The target was calpastatin.

Target sequence: MPPTDPFSLERFVMAQTPLLDTALAELRQGRKQSHWMWFVFPQARGLGSSSTARFYGLRSLDEARAYLAHPLLKARLEQATQTVLALGAIDLHALFGSPDDKKFLSSMSLFALASPTTDTPFHQALERWNKGRPDEATLRFLGQPPPTA

Starting minibinder sequence: SESEEDREIRERLLRRLFRLLRRVRRRRHASEEDYEEFVRIVRRLLRYLRDEGFEEFFEIYVQSVRALLERLQRKRREEAEQ

Structure prediction before any mutation:
């Protein structure tokens, strides 16, 4: 019997499978060229307005924790994040364009908050591009206090 | 620029994708083999798509994933209840 999927995380597995190699190749080249942001770097649901953004948005910190507990999804997210980190101190806008550069940071914020430790690729991305701080919109959506100065 | 051959291949692949989705809808189920075919079609399509075509393709893609997921989950739930 396959395990239950109370957060319907299979939607990410299915959407990623045909596109992940393309997404990773574009990241390695330093320029996103096709549409995969919503399901390769998920973010909190309230931060996007399209039906696709709502379908792939995560509703809670518990859902983000379940995402990181899923072996395949965790491995894929870490691989994609490490591929961005391997580019060094690049300009996220040059890599992702607008608004996907901000979506990347929102995703890293969500998964940093969901992680049980602070030595993750998500924390490293926040250190490099957001002064080590989760973004304000993600904190507000999750009902978290703003970071202290 | 896109060659006539590339455009013809892209159009054939899009028609295959539409036929797959129609077949899944008529059967009211999707199999694991249907999903594998979907993956193969999309991987080939990505080689023939250009920037101008991605928005329309991705709308169809998102609808396809939703439809296949829903029908696979329904089939698996029905099998688990037997």

All structures and binding outcomes here were computed predictions, and none was checked by experiment.

## Mutant 1: R43->K and R76->Y

Predicted affinity decreased sharply with the binder replacements R43->K and R76->Y. In the starting design, R43 on helix 2 hydrogen-bonded to the backbone of target T17 and rested against P18, while R76 on helix 3 formed a salt bridge with target E10. The mutant could not be placed reliably, and neither replacement could be blamed alone.

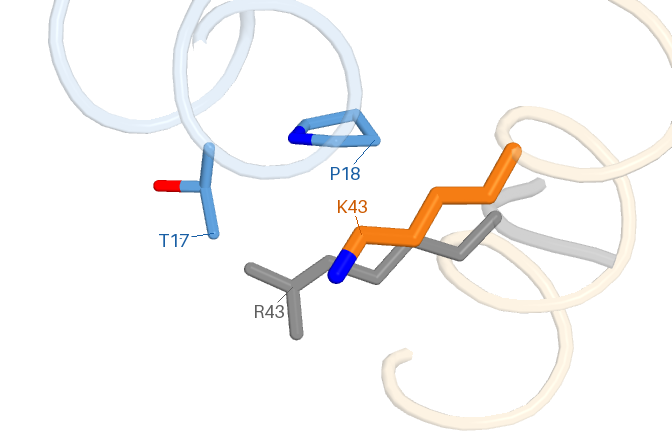
R43->K beside target T17 and P18, with the old side chain gray, the new one orange and target residues blue. These views use one predicted model apiece and draw its polar contacts as dashes; the text follows the consensus of the predictions, so the two can differ.

## Mutant 2: V39->I and L72->F

Together, V39->I and L72->F were predicted to be severely damaging. Binder V39 on helix 2 had lain against target T17 and P18, and binder L72 on helix 3 had grazed target M14. Both side chains grew, so crowding was possible, but no dependable complex emerged to show it.

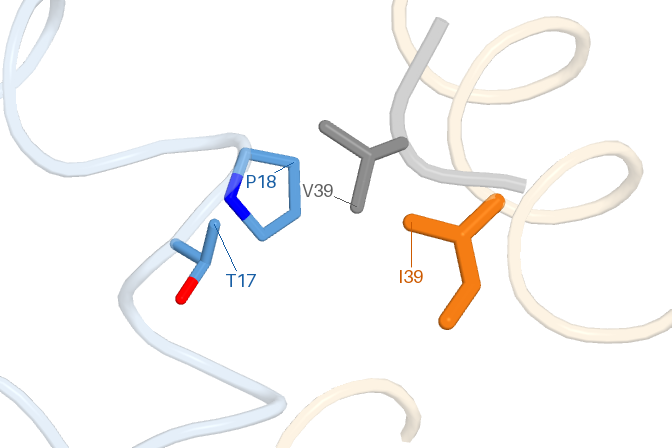
V39->I overlaid on the earlier pose, with target T17 and P18.

## Mutant 3: V65->L

V65->L caused a large decrease in predicted affinity. The helix 3 valine had only brushed target R11, M14, A15 and Y56, yet leucine left the binding mode uncertain. A residue with so many neighbours may have had little room for an extra carbon.

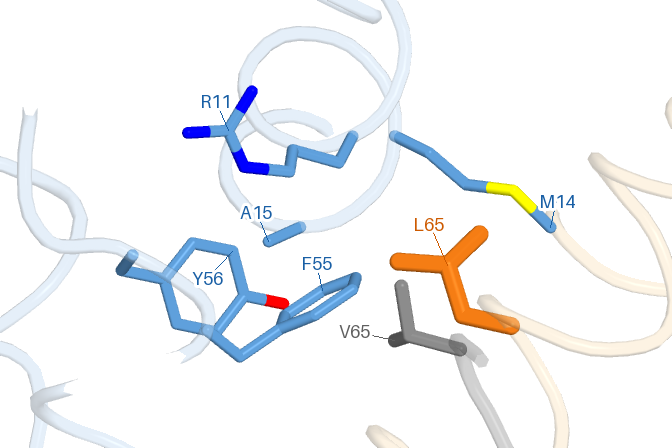
V65->L among target R11, M14, A15, F55 and Y56.

## Mutant 4: R66->E

The charge reversal R66->E was predicted to be highly damaging. This helix 3 arginine had hydrogen-bonded to the backbone of target S51 and leaned on target F55. Glutamate is shorter and cannot donate such a bond, which might explain why no convincing pose appeared. The starting design remained the current lead.

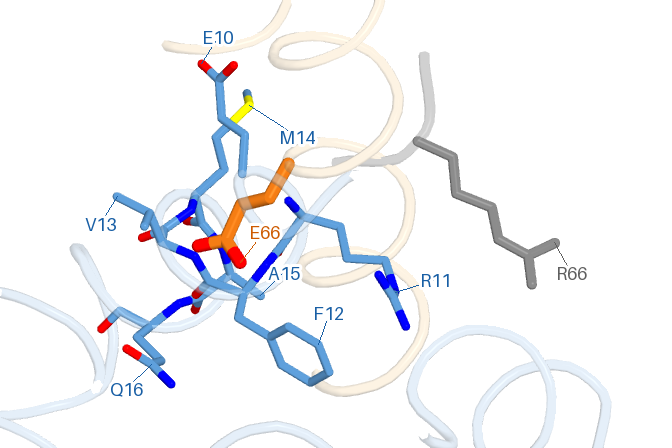
R66->E overlaid on the earlier pose, with target residues E10 through Q16.

## Mutant 5: Y35->V and R43->E

With Y35->V and R43->E, predicted affinity decreased steeply. On binder helix 2, Y35 and R43 had hydrogen-bonded to the target backbone at M14 and T17, respectively. Neither new side chain could donate those bonds, though their separate effects were unknown and the mutant's placement was unreliable.

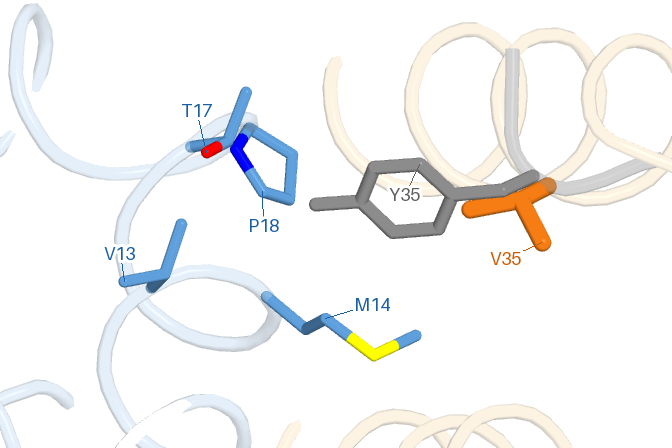
Y35->V overlaid on the earlier pose, with target V13, M14, T17 and P18.

## Mutant 6: F18->K and L69->F

Predicted affinity increased greatly with F18->K and L69->F, and this mutant became the current lead. Binder position 18, on helix 1, had no lasting target contact before or after. On helix 3, F69 kept leucine's contacts with target E10, R11 and M14 and also reached target F55. The broader ring was a plausible source of the gain, although neither replacement was tested alone.

Elsewhere, binder F54 met target Q33, and binder E55 and R66 gained hydrogen bonds to target H35 and S51, respectively. Binder V39 lost its packing with target P18, as did binder Y61 with target A15.

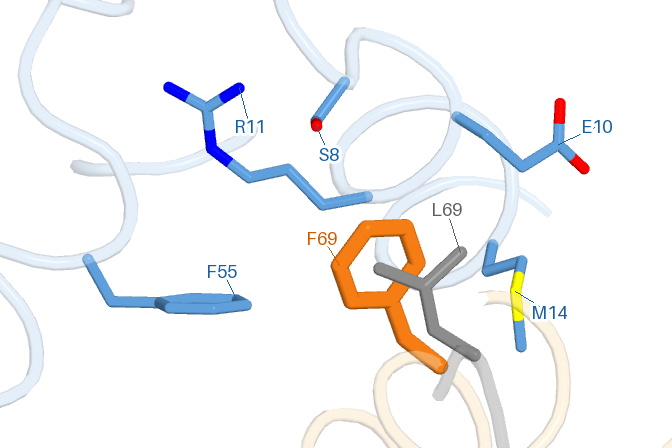
L69->F with target S8, E10, R11, M14 and F55.

## Mutant 7: F54->K

Relative to the current lead, F54->K was predicted to be very damaging. The helix 3 phenylalanine had rested on target Q33, whereas the lysine mutant had no trustworthy pose. A flexible, charged chain was probably a poor substitute for the ring's flat surface.

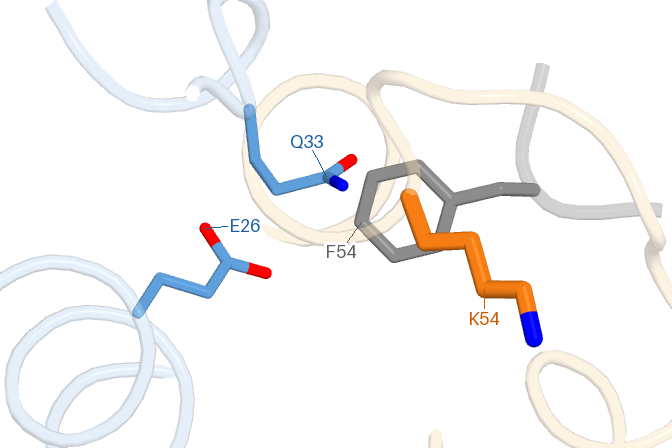
F54->K overlaid on the earlier pose, with target E26 and Q33.

## Mutant 8: R66->I

R66->I decreased predicted affinity substantially. Isoleucine still touched target F55, but the hydrogen bond to target S51 disappeared, and binder F54 lost contact with target Q33. Taken with the glutamate result, this suggested that arginine's reach and positive, polar tip mattered beyond simple packing.

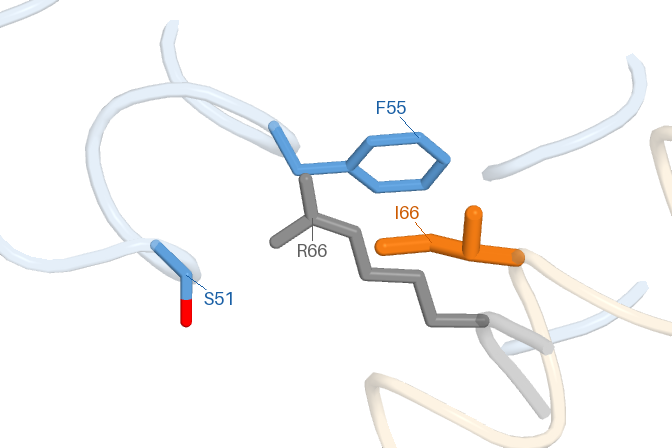
R66->I with target S51 and F55.

## Mutant 9: F58->I

F58->I was predicted to be damaging. The helix 3 ring had spanned target L19 and H35, while isoleucine reached only H35. Binder E55 also lost its hydrogen bond to that histidine. The smaller side chain seemed unable to bridge the two target loops.

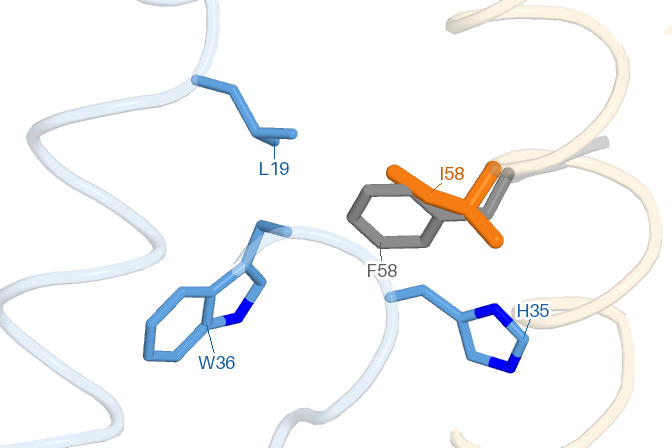
F58->I with target L19, H35 and W36.

## Mutant 10: R43->Q

R43->Q was predicted to be tolerated, with essentially no change, and was not carried forward. In the current lead, binder R43 only skimmed target T17 and P18, and glutamine made no persistent contact. There was apparently little to lose here, although that need not have held in the starting design, where R43 made a hydrogen bond.

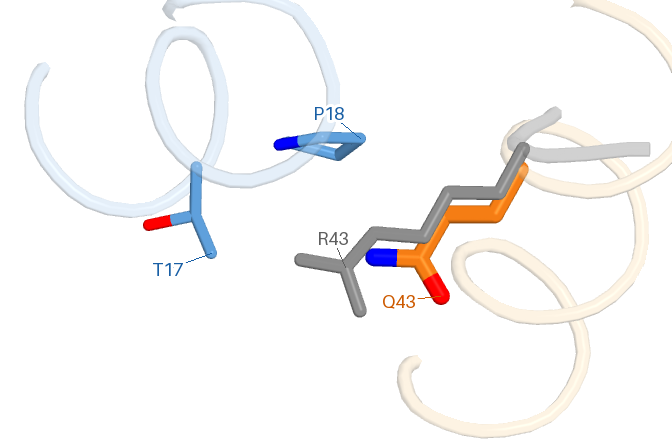
R43->Q with target T17 and P18.

## Mutant 11: F38->N

A steep decrease in predicted affinity followed F38->N. The helix 2 phenylalanine had made only glancing contact with target P18, too little to explain the loss of a credible complex. The ring may instead have supported the binder's own fold.

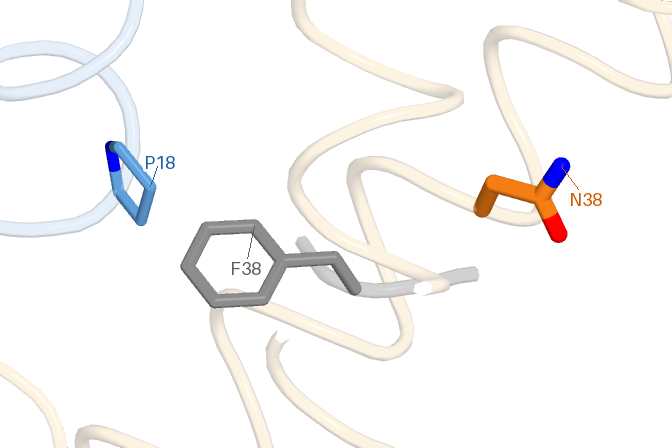
F38->N overlaid on the earlier pose, with target P18.

## Mutant 12: L46->F

L46->F was predicted to be strongly damaging. The helix 2 leucine had nestled against target L19, and with phenylalanine the binder could not be positioned with confidence. Since both are hydrophobic, size or shape was the likelier problem.

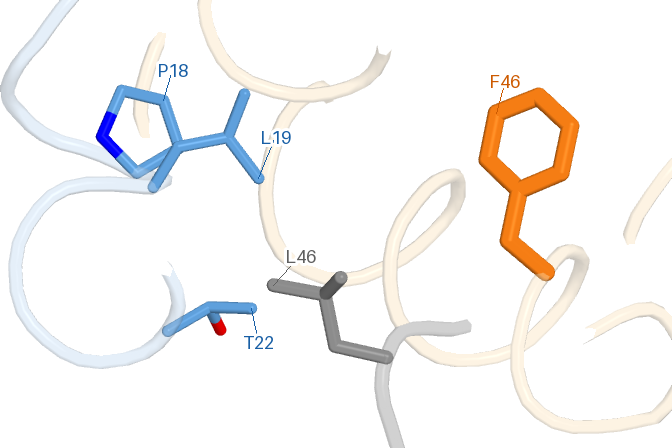
L46->F overlaid on the earlier pose, with target P18, L19 and T22.

## Mutant 13: L46->F and E55->D

Pairing L46->F with E55->D also decreased predicted affinity sharply. Binder L46 had contacted target L19, and binder E55 on helix 3 had both touched and hydrogen-bonded to target H35. No reliable pose remained. Because L46->F alone did the same, the effect of the shorter acid could not be read.

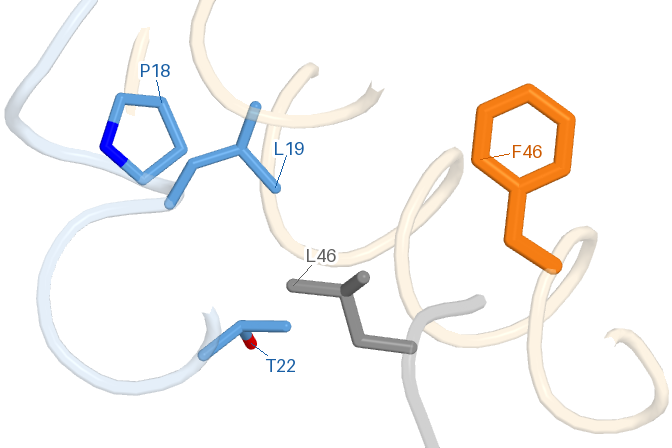
L46->F from the double mutant, overlaid on the earlier pose, with target P18, L19 and T22.

## Mutant 14: V62->H

V62->H was predicted to be advantageous and was carried into the current lead. The helix 3 valine had sat against target T52. Histidine instead hydrogen-bonded to the backbone of target H35 and contacted target F39, suggesting that a polar ring suited a site offering both backbone and aromatic surface. Binder F69 also gained contact with target S8. Binder R66 lost its hydrogen bond to target S51, so that bond appeared dispensable here.

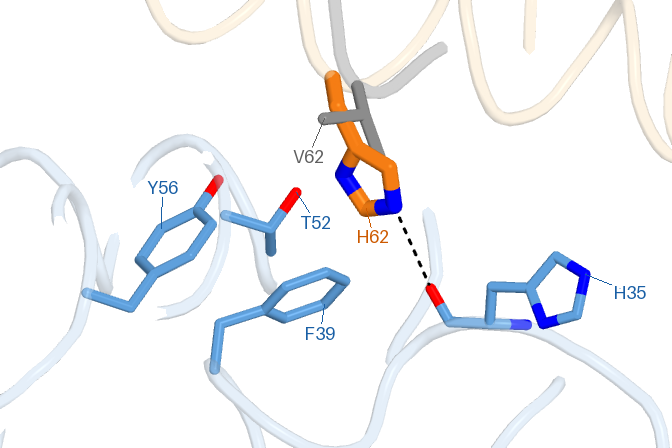
V62->H with target H35, F39, T52 and Y56.

## Mutant 15: Y61->H

Predicted affinity decreased heavily with Y61->H. From helix 3, tyrosine had hydrogen-bonded to the backbone of target A15 while lying against target P18, L19 and F39. The mutant's binding mode was unresolved, but histidine was probably too short and polar to fill both roles.

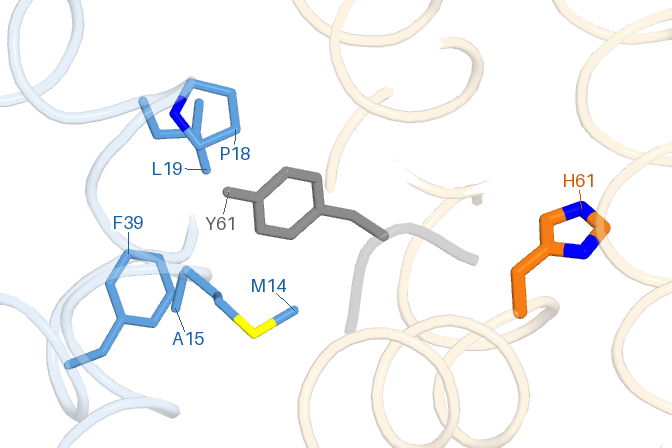
Y61->H overlaid on the earlier pose, with target M14, A15, P18, L19 and F39.

## Mutant 16: Y35->V

On its own, Y35->V was predicted to be damaging. Binder Y35 had pressed against target M14 and hydrogen-bonded to its backbone, whereas valine scarcely reached it. Binder L72 also lost its packing with M14. A new contact between binder R43 and target P18 apparently did not compensate.

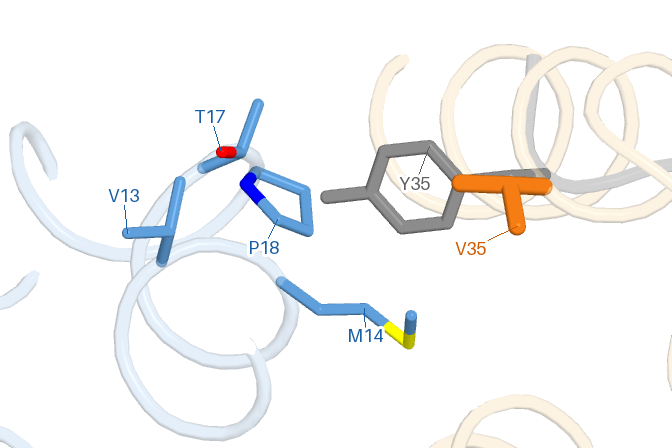
Y35->V with target V13, M14, T17 and P18.

## Mutant 17: F69->E

F69->E decreased predicted affinity. Glutamate kept contact with target R11 and M14 but gave up S8, E10 and F55. Binder V65 lost its packing with target M14, while binder H62 picked up target T52. As with leucine earlier, less of the patch was covered than by phenylalanine, and repulsion from target E10 may have added to the cost.

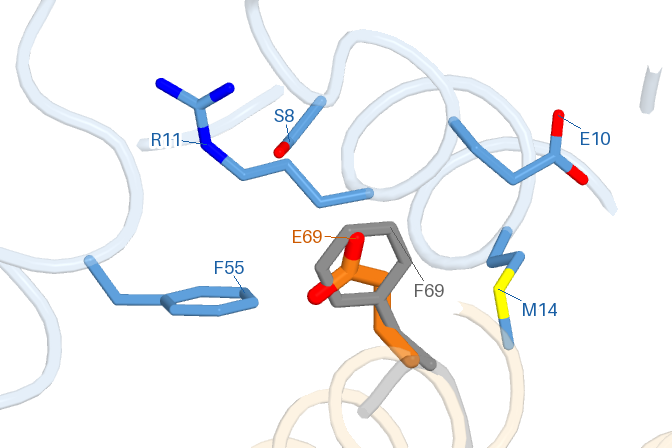
F69->E with target S8, E10, R11, M14 and F55.

## Final design and target preferences

The best design overall was mutant 14, carrying F18->K, V62->H and L69->F. Its predicted affinity was far above that of the start, and its interface was modelled with confidence.

Final sequence: SESEEDREIRERLLRRLKRLLRRVRRRRHASEEDYEEFVRIVRRLLRYLRDEGFEEFFEIYHQSVRALFERLQRKRREEAEQ

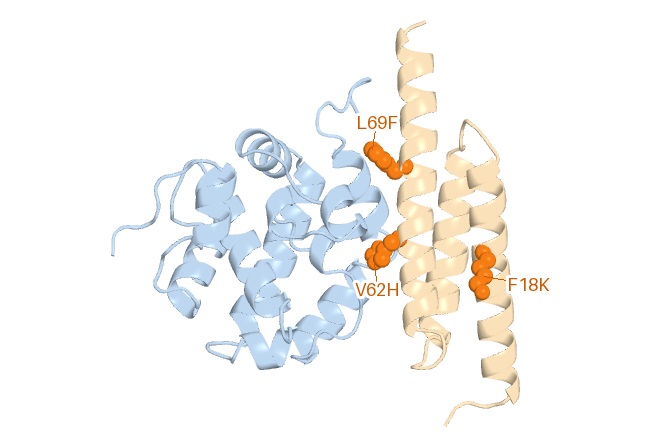
The whole final complex, with the target pale blue, the binder pale orange and side chains that differ from the start as orange spheres.

The predictions favored a row of rings along binder helix 3: F54 and F58 against target S34 and H35, Y61 across target P18, L19 and F39, and F69 over target S8, E10, R11, M14 and F55. Where target backbone was within reach, they favored rings that could also hydrogen-bond, with binder Y61, H62 and helix 2's Y35 engaging target A15, H35 and M14, respectively. Arginine was preferred at binder position 66, next to target F55. Binder E55 and Q73 added hydrogen bonds to target H35 and S8, though neither was tested alone.

Modest aliphatic side chains were favored at binder L46, against target L19, and at binder V65, against target M14 and A15. The predictions argued against enlarging either, against glutamate or isoleucine at 66, and against trading the rings at 35, 38, 54, 58, 61 or 69 for smaller or charged side chains. Position 43, once it made little contact, accepted glutamine.